# Study Guide: Binding Ethylene-Inducing Xylanase 2

## The target and its site

The target is ethylene-inducing xylanase 2, a eukaryotic enzyme of the family that cuts xylan, a plant cell-wall sugar polymer. The structures and binding outcomes here are all computed; nothing has been measured.

Target sequence: MITFSSLLVTFSAISTSLAIPGSILPKRSPMNFVLQRNESSLVRRATPNYEQDYTTGGDVIYTPSGSSFTVDWSTEDDFVVGLGWTTGSTNPINFSGTFGIGSGTALLSIYGWSENPLVEYYIVEDSASPPSFGTVKGSVTSDGSSYTIWENQRVNEPSIVGTATFNQYISVRSSPRKSGTVTVENHFQAWAALGMNLGTLNYQVLAVEGWGGEGAATQTVS

The site lies on strands. It has acidic side chains (Asp59, Asp72, Glu214), small polar ones (Ser65, Ser68, Thr70, Thr98, Thr218), some greasy surface around Ile61, and glycine-rich stretches at 100–102 and 214–217.

The binder is a 63-residue minibinder that meets this site with two helices. In the starting model, its Arg16 and Arg48 form salt bridges with the target's acids, while its Leu12, Val19 and Ile45 supply nonpolar packing.

Starting binder: DDEERERQLIELMEERIRVMERVVEKAIEAGGRNMEEYMEKFMRILQRFLRTLEDYIELKLRQ

A model of the two together, with the target as the first chain:
């Protein structure tokens, strides 16, 4: 009989650092086959506790429910809606669903902020008619694709601390997808290696952003 | 091009159906609470779906 995954939240396994591969053997050393117990399942996110619902006008229908949300829009104005956590982390984010764009610009991203320094960041998993994201700074390979890393500056624009000037750090996946796992730590480390450091993490969500068109999406986050 | 536009319209129609289904599921889960809000959301999405369908039909008639 299986035990609920909440029993796996007791972090006594943190002291165990050995990495061990799975059950199907290649024709290699048995040492490579020593079991890896559920290491990824020991690093779990809490149930999403933050609903992002930012609109500047337009017709945006955002419907969150538990760990999922839908959005349907027809708007010239910018919106950012999504679901996630009030405090970000480097733990992986799982997302699955749909992202259907009829016109205009839209992004499906991990989206968040830090303070000190004040930074708005994106890990763009899919897009339609994307804007220029600023200056190309480098690349990172993560979760089965390369990502181009951009840096941009916003001057006197809305932020989590009011009108401010701040940098944006943006990874853009070269092989778009509407479902997957984002290993957030890989992006944060790659950004830091480029001198693009985050401060104290504020909220972090799986988001849909768009403007100048219409579309609809359904996403589940964990 | 018309082929790409057709695919976009089909995808958007399909997604709007999914979103309407989700709104209905939420209304049922809520057990009748906030029914006016859910019905308003449903009707707004339905109207957008019908507009998307009209655009699709117009595209096909021009071909």

Each mutant below is built from the best design so far and compared with it.

## Glutamate 21 to arginine, valine 23 to isoleucine

Problem: Both edits fall on helix 1. How would they change the interaction with the target?

Solution: They are predicted to strengthen it, so both are carried forward. The contacts don't explain why. Residue 21 has no steady target contact as glutamate or as arginine, and residue 23 only grazes the target's Thr63 before and after. The two edits came together, so neither can be credited alone.

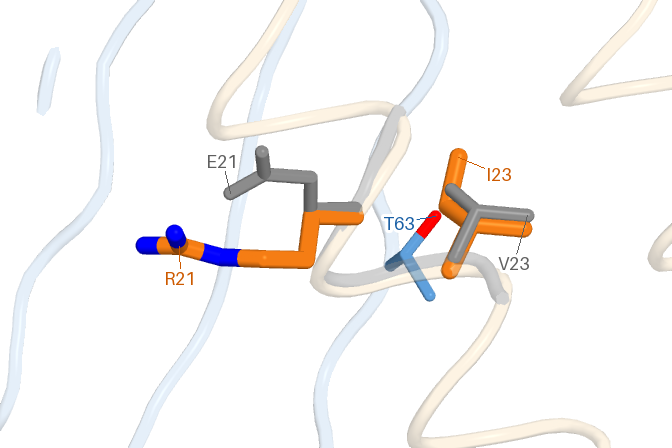
Valine 23 to isoleucine and glutamate 21 to arginine, near the target's Thr63; the old side chains are gray, the new ones orange and the target's residues blue. Here and below, any dashes link polar atoms that lie close in one sampled model; the discussion ignores those that don't recur across predictions.

## Glutamine 8 to tyrosine, glutamate 11 to alanine, leucine 12 to aspartate, lysine 41 to arginine

Problem: Three edits sit on helix 1 and one on helix 2. Classify the mutant as affinity-enhancing, affinity-reducing or neutral.

Solution: Affinity-reducing, by a large predicted margin; the best design so far stands. Leu12 had packed on the target's Gly102, Glu214 and Gly215, and Lys41 had hydrogen-bonded to Thr63 and the backbone of Tyr62. The mutant has no reliable modelled pose, so its new contacts can't be read. One likely contributor is aspartate 12, which would put a negative charge near the target's Glu214.

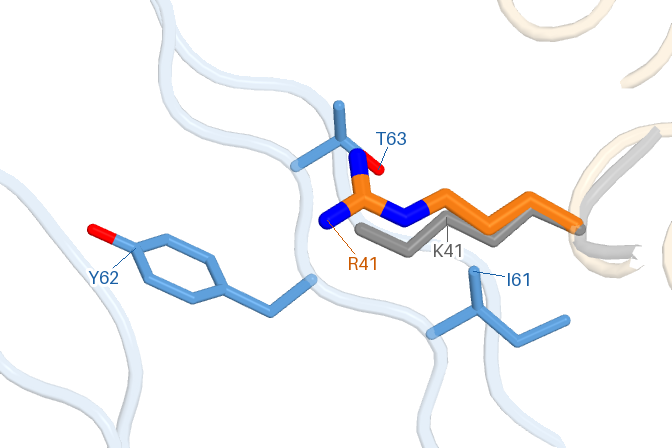
Lysine 41 to arginine, with the variant laid onto the earlier design's pose, beside the target's Ile61, Tyr62 and Thr63.

## Lysine 26 to arginine, isoleucine 45 to leucine

Problem: One edit is on each helix. How should this mutant be ranked against the best design so far?

Solution: Below it, in the predicted ranking, so neither edit is kept. Lys26 packed on the target's Ser65, whereas arginine makes only light contact with Thr63, Pro64 and Ser65. Residue 45 packs on Ile61 and Asp72 either way. The weaker contact at 26 may matter, but the pair doesn't separate the two effects.

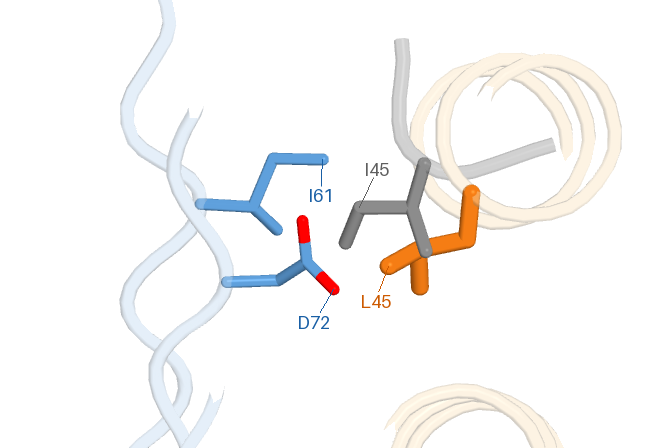
Isoleucine 45 to leucine, with the target's Ile61 and Asp72.

## Arginine 16 to histidine, arginine 18 to glutamine

Problem: Both edits are on helix 1. What would you expect them to do to the strength of binding, if anything?

Solution: Probably weaken it, and the predicted loss is large; the best design so far is unchanged. Arg16 formed salt bridges with the target's Asp72 and Glu214 and a hydrogen bond to the backbone of Trp73. Histidine keeps only a hydrogen bond to Asp72. Gln18 also gives up arginine's packing on Thr98. Losing a full positive charge between two acids is a plausible cause, though the edits were not tested apart.

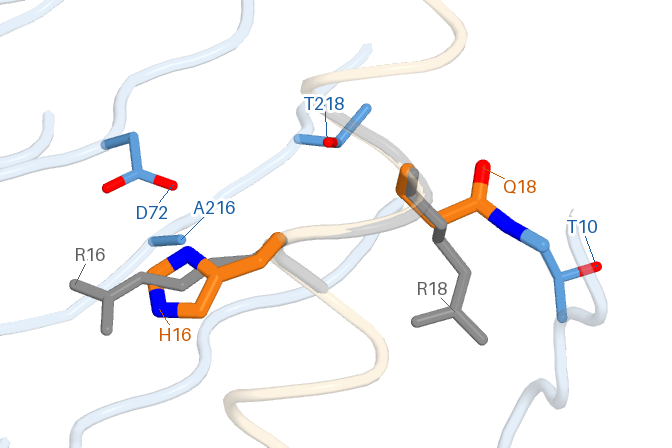
Arginine 16 to histidine and arginine 18 to glutamine, with the old binder laid onto the new pose, near the target's Thr10, Asp72, Ala216 and Thr218.

## Glutamine 8 to histidine, arginine 16 to tyrosine

Problem: Position 16 is edited again, now alongside position 8 on the same helix. What verdict would you give this mutant?

Solution: Unfavourable; predicted binding goes down sharply, and the edits are dropped. Gln8 only brushed the target's Ile101 and Gly102, while Arg16 bridged Asp72 and Glu214. No dependable pose is modelled for the mutant. Tyrosine has no positive charge to offer those acids, which may be the main cost.

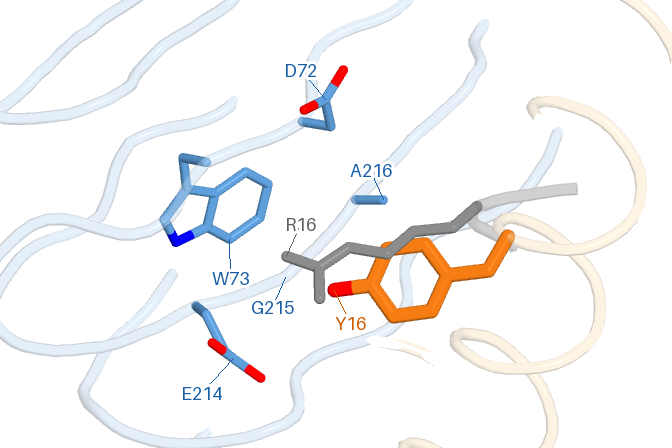
Arginine 16 to tyrosine, near the target's Asp72, Trp73, Glu214, Gly215 and Ala216.

## Arginine 5 to leucine, leucine 12 to methionine, lysine 41 to arginine, arginine 44 to lysine

Problem: Two edits lie on each helix. Would this mutant be a step backward for the binder?

Solution: Yes, predicted binding worsens greatly, and the best design so far remains in place. Arg5 had hydrogen-bonded to the backbone of the target's Gly102, and Arg44 had formed a salt bridge with Asp59. Leucine 5 cannot make a side-chain hydrogen bond, which may contribute. With four edits and no trustworthy pose, the blame can't be divided.

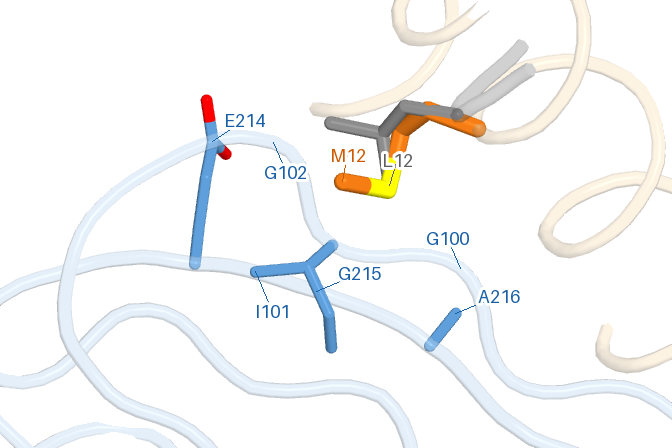
Leucine 12 to methionine, near the target's Gly100, Ile101, Gly102, Glu214, Gly215 and Ala216.

## Glutamate 11 to methionine, glutamate 15 to isoleucine, isoleucine 45 to methionine, arginine 48 to lysine

Problem: The edits are again split between the helices. How would they change the interaction with the target?

Solution: They are predicted to weaken it badly, so none is kept. Isoleucine 15 packs on the target's Thr98, Phe99, Ala216 and Ala217 but loses glutamate's hydrogen bonds to Thr98 and the backbone of Thr218. Lysine 48 keeps salt bridges to Asp59 and Asp72 but no longer packs on Ile61, Trp73 or Ser74. Residues 11 and 45 hold their packing. The lost polar and packing contacts may add up, but no single edit is isolated.

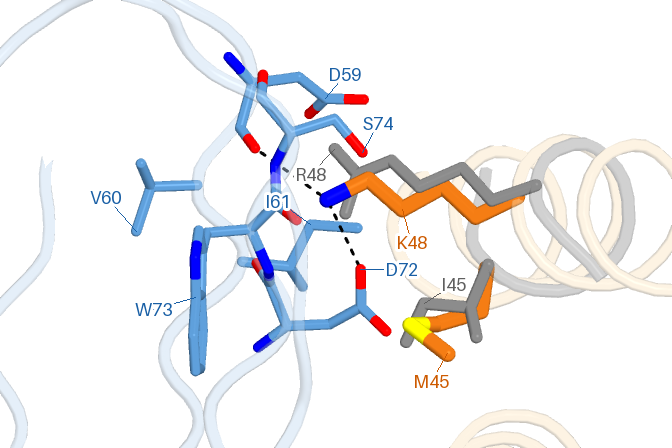
Arginine 48 to lysine and isoleucine 45 to methionine, near the target's Asp59, Val60, Ile61, Asp72, Trp73 and Ser74.

## Leucine 12 to tyrosine

Problem: This is a single edit on helix 1. Classify it as affinity-enhancing, affinity-reducing or neutral.

Solution: Affinity-reducing, with a large predicted loss, so leucine stays. The new contacts alone would suggest otherwise: tyrosine still packs on the target's Gly102, Glu214 and Gly215, and adds hydrogen bonds to Glu214 and the backbone of Gly215. Elsewhere, though, the binder's Glu11, Arg18 and Lys26 lose packing. Tyrosine's extra bulk may disturb the fit around it.

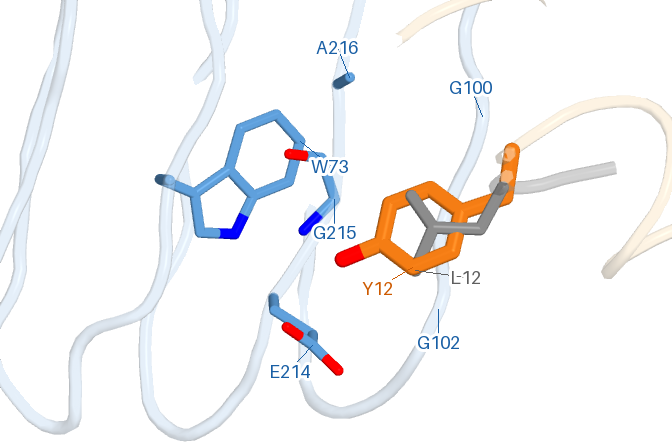
Leucine 12 to tyrosine, near the target's Trp73, Gly100, Gly102, Glu214, Gly215 and Ala216.

## Arginine 48 to histidine

Problem: This single edit is on helix 2. How should it be ranked against the best design so far?

Solution: Above it, by prediction, so histidine 48 is carried forward. Arginine had salt bridges with the target's Asp59 and Asp72 and packed widely. Histidine packs on fewer residues but still hydrogen-bonds to both aspartates and packs on Asp59, Trp73 and Ser74. The smaller aromatic ring may suit this spot beside a tryptophan, though the contact list alone would not have predicted a gain.

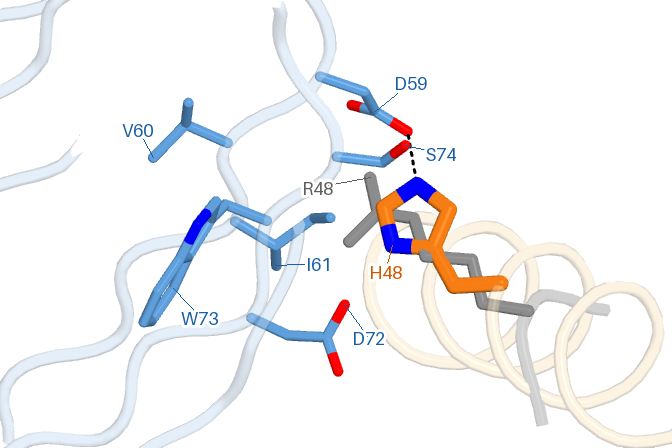
Arginine 48 to histidine, near the target's Asp59, Val60, Ile61, Asp72, Trp73 and Ser74.

## Leucine 12 to isoleucine, arginine 18 to histidine

Problem: Both edits are on helix 1. What would you expect them to do to the strength of binding, if anything?

Solution: Probably weaken it, according to the model, so the best design so far stands. Isoleucine 12 still packs on the target's Glu214 and Gly215, and on Gly102 too. Histidine 18 merely grazes Thr98 and Thr218, where arginine had packed on Thr98. That loss is one possible reason, but the edits are not separated.

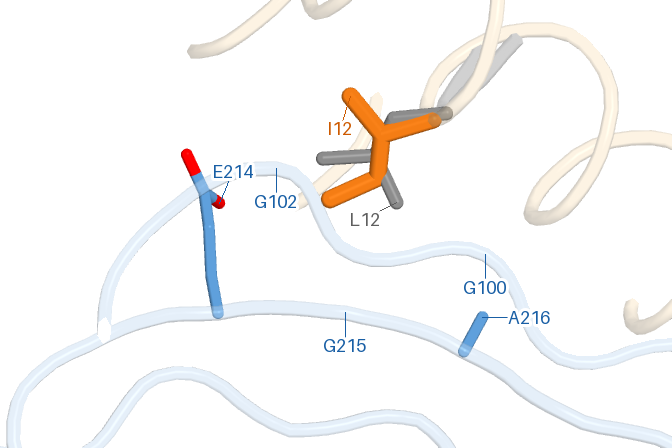
Leucine 12 to isoleucine, near the target's Gly100, Gly102, Glu214, Gly215 and Ala216.

## Valine 19 to alanine, lysine 41 to glutamine

Problem: Each helix carries one edit. What verdict would you give this mutant?

Solution: Unfavourable; predicted binding goes down, and neither edit is kept. Val19 packed on the target's Thr70, but the smaller alanine only skims Thr70 and Asp72. Glutamine 41 keeps the packing on Ile61 but loses lysine's hydrogen bonds to Thr63 and the backbone of Tyr62. Less nonpolar surface and fewer polar contacts both fit the result.

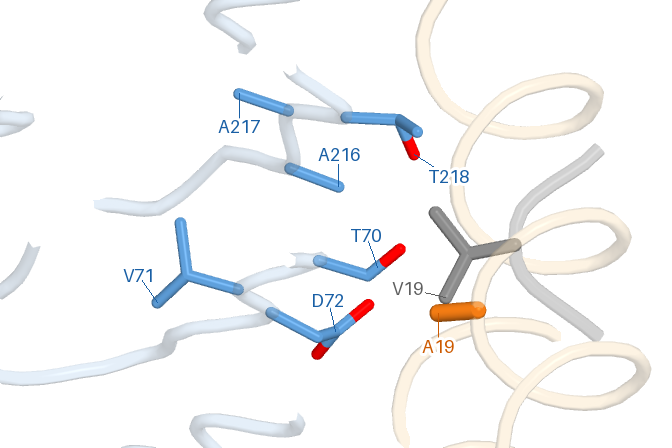
Valine 19 to alanine, near the target's Thr70, Val71, Asp72, Ala216, Ala217 and Thr218.

## Arginine 22 to glutamate, isoleucine 45 to valine

Problem: One edit reverses a charge on helix 1; the other trims a side chain on helix 2. Would this mutant be a step backward?

Solution: No, more like standing still: predicted binding is about the same, and the best design so far is retained. Glutamate 22 packs on the target's Thr70, as arginine did, and also on Thr218. Valine 45 still packs on Ile61 and Asp72. The kept packing fits a flat result, though opposing effects could be hidden.

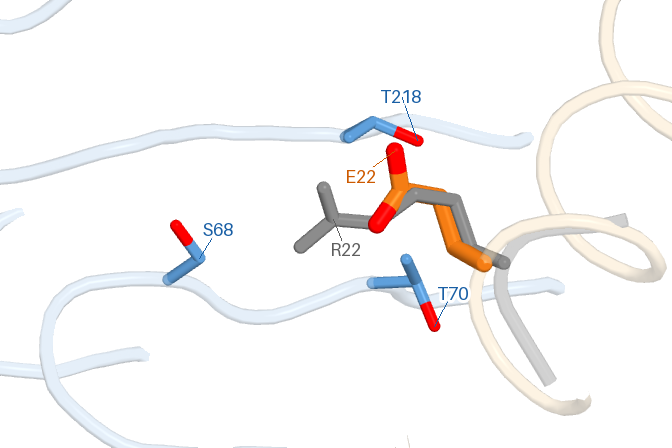
Arginine 22 to glutamate, near the target's Ser68, Thr70 and Thr218.

## Glutamate 15 to aspartate, arginine 16 to tyrosine

Problem: These neighbours are on helix 1. How would the edits change the interaction with the target?

Solution: They are predicted to weaken it severely, so both are set aside. Glu15 had hydrogen-bonded to the target's Thr98 and Thr218, and Arg16 had bridged Asp72 and Glu214. The mutant has no dependable pose. Loss of arginine's charge is again a reasonable suspect, but aspartate's shorter reach may also count.

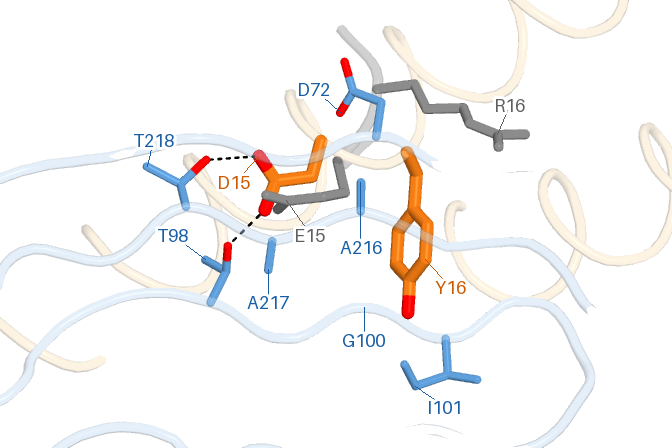
Glutamate 15 to aspartate and arginine 16 to tyrosine, near the target's Asp72, Thr98, Gly100, Ile101, Ala216, Ala217 and Thr218.

## Glutamate 15 to phenylalanine, lysine 26 to alanine, isoleucine 45 to valine, aspartate 55 to glutamate

Problem: Two edits fall on each helix. Classify the mutant as affinity-enhancing, affinity-reducing or neutral.

Solution: Affinity-enhancing, by prediction, and all four edits are carried forward. Phenylalanine 15 trades glutamate's hydrogen bonds for packing on the target's Thr98, Phe99 and Gly100. Alanine 26 loses a hydrogen bond to Ser65, but the binder's Glu29 gains one there. Valine 45 keeps its packing, and residue 55 stays near Glu214 with the same charge. The new aromatic packing may help, but the four edits share the credit.

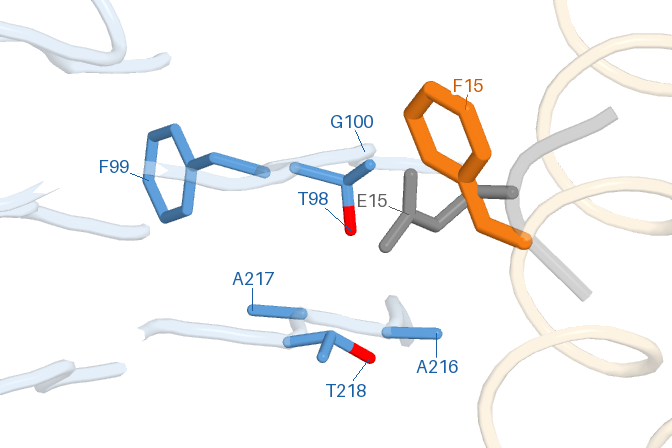
Glutamate 15 to phenylalanine, near the target's Thr98, Phe99, Gly100, Ala216, Ala217 and Thr218.

## Arginine 22 to glutamine

Problem: This is a single edit on helix 1. How should it be ranked against the best design so far?

Solution: Level with it, by prediction, so arginine stays. Both side chains pack on the target's Thr70, and glutamine also reaches Thr218. The charge at this position seems to matter little, as no acid is among its contacts.

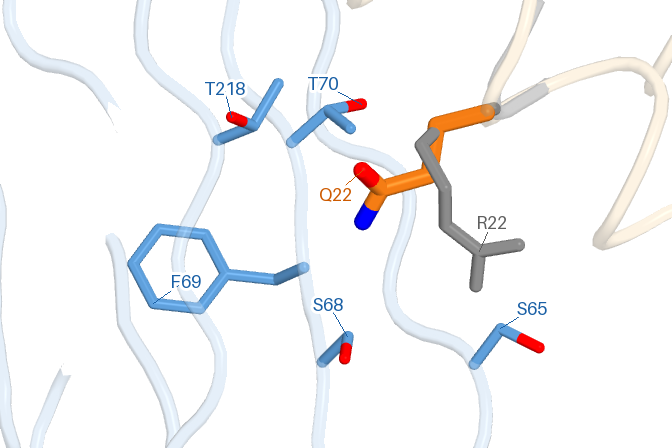
Arginine 22 to glutamine, near the target's Ser65, Ser68, Phe69, Thr70 and Thr218.

## Arginine 5 to alanine, glutamate 11 to glycine, phenylalanine 15 to methionine, glutamate 29 to aspartate

Problem: All four edits are on helix 1. What would you expect them to do to the strength of binding, if anything?

Solution: Probably weaken it, the model suggests, so the best design so far holds. Alanine 5 loses the hydrogen bond to the backbone of the target's Gly102, and aspartate 29 loses the one to Ser65. Methionine 15 packs on Thr98 and Gly100 but no longer on Phe99. These losses fit the decline without showing which matters most.

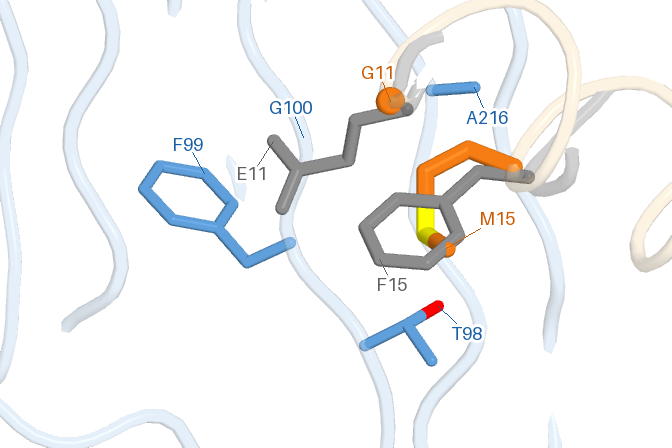
Phenylalanine 15 to methionine and glutamate 11 to glycine, near the target's Thr98, Phe99, Gly100 and Ala216.

## Arginine 5 to lysine, glutamate 11 to alanine, arginine 18 to leucine, valine 19 to phenylalanine

Problem: Helix 1 again takes all four edits. What verdict would you give this mutant?

Solution: Unfavourable; predicted binding drops steeply, and the edits are rejected. Phenylalanine 19 packs on more of the target (Ile61, Thr70 and Asp72). Yet lysine 5 only grazes Gly102, and leucine 18 loses contact with Thr98. The extra packing evidently doesn't make up for the rest, and the larger ring may itself fit poorly.

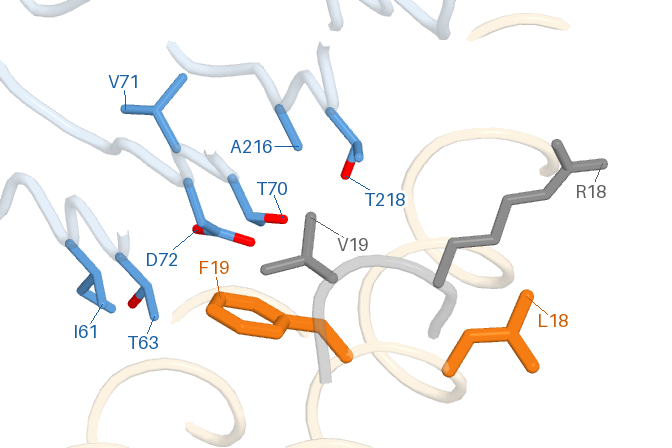
Valine 19 to phenylalanine and arginine 18 to leucine, near the target's Ile61, Thr63, Thr70, Val71, Asp72, Ala216 and Thr218.

## Leucine 50 to valine, glutamate 55 to aspartate

Problem: Both edits are on helix 2. Would this mutant be a step backward?

Solution: No, more like standing still: predicted binding is about the same, and the best design so far is kept. Residue 50 has no steady target contact in either form, and residue 55 remains a negative charge near the target's Glu214. With so little altered at the interface, a flat result is unsurprising.

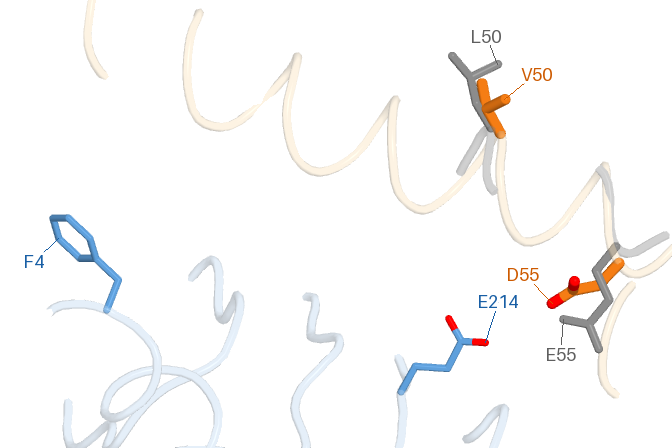
Glutamate 55 to aspartate and leucine 50 to valine, near the target's Phe4 and Glu214.

## The best design overall

The best design is the one that gained phenylalanine 15, alanine 26, valine 45 and glutamate 55, on top of arginine 21, isoleucine 23 and histidine 48. It is predicted to bind far better than the starting binder.

Final binder: DDEERERQLIELMEFRIRVMRRIVEAAIEAGGRNMEEYMEKFMRVLQHFLRTLEEYIELKLRQ

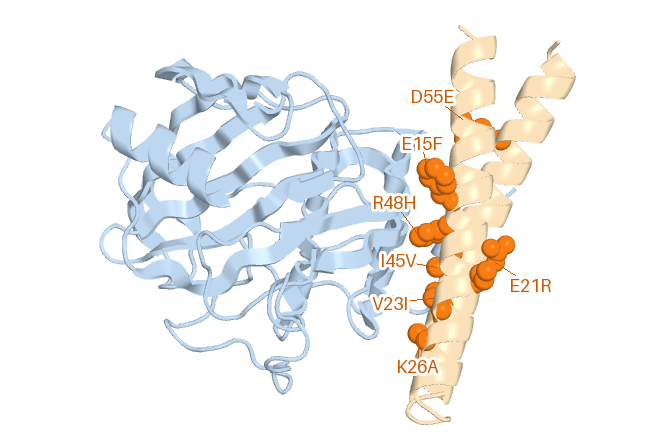
The whole final complex, with the target pale blue, the binder pale orange, and the side chains that differ from the start shown as orange spheres.

## What this target wants from a binder

The predictions favor a positive charge at binder position 16, where arginine meets the target's Asp72 and Glu214. Every mutant with histidine or tyrosine there falls far behind, though always with another edit present. At 48, histidine is the clearest single gain, touching both Asp59 and Asp72.

Position 12 favors leucine. Tyrosine alone is predicted to be much worse, and aspartate, methionine and isoleucine all appear in losing sets. Position 19 seems to want a mid-sized nonpolar side chain such as valine, since alanine and phenylalanine both sit in weaker mutants. At 15, phenylalanine belongs to a winning set that packs by Thr98 and Phe99, but its own share is unproven. Position 45 tolerates valine.

Arg5, Arg18 and Lys41 are best left alone for now: every set that changes them loses, though none tests them singly. Position 22 is forgiving, and position 55 accepts either acid. Above all, avoid giving up the positive charge facing the target's acids, and don't assume that more contacts mean stronger predicted binding.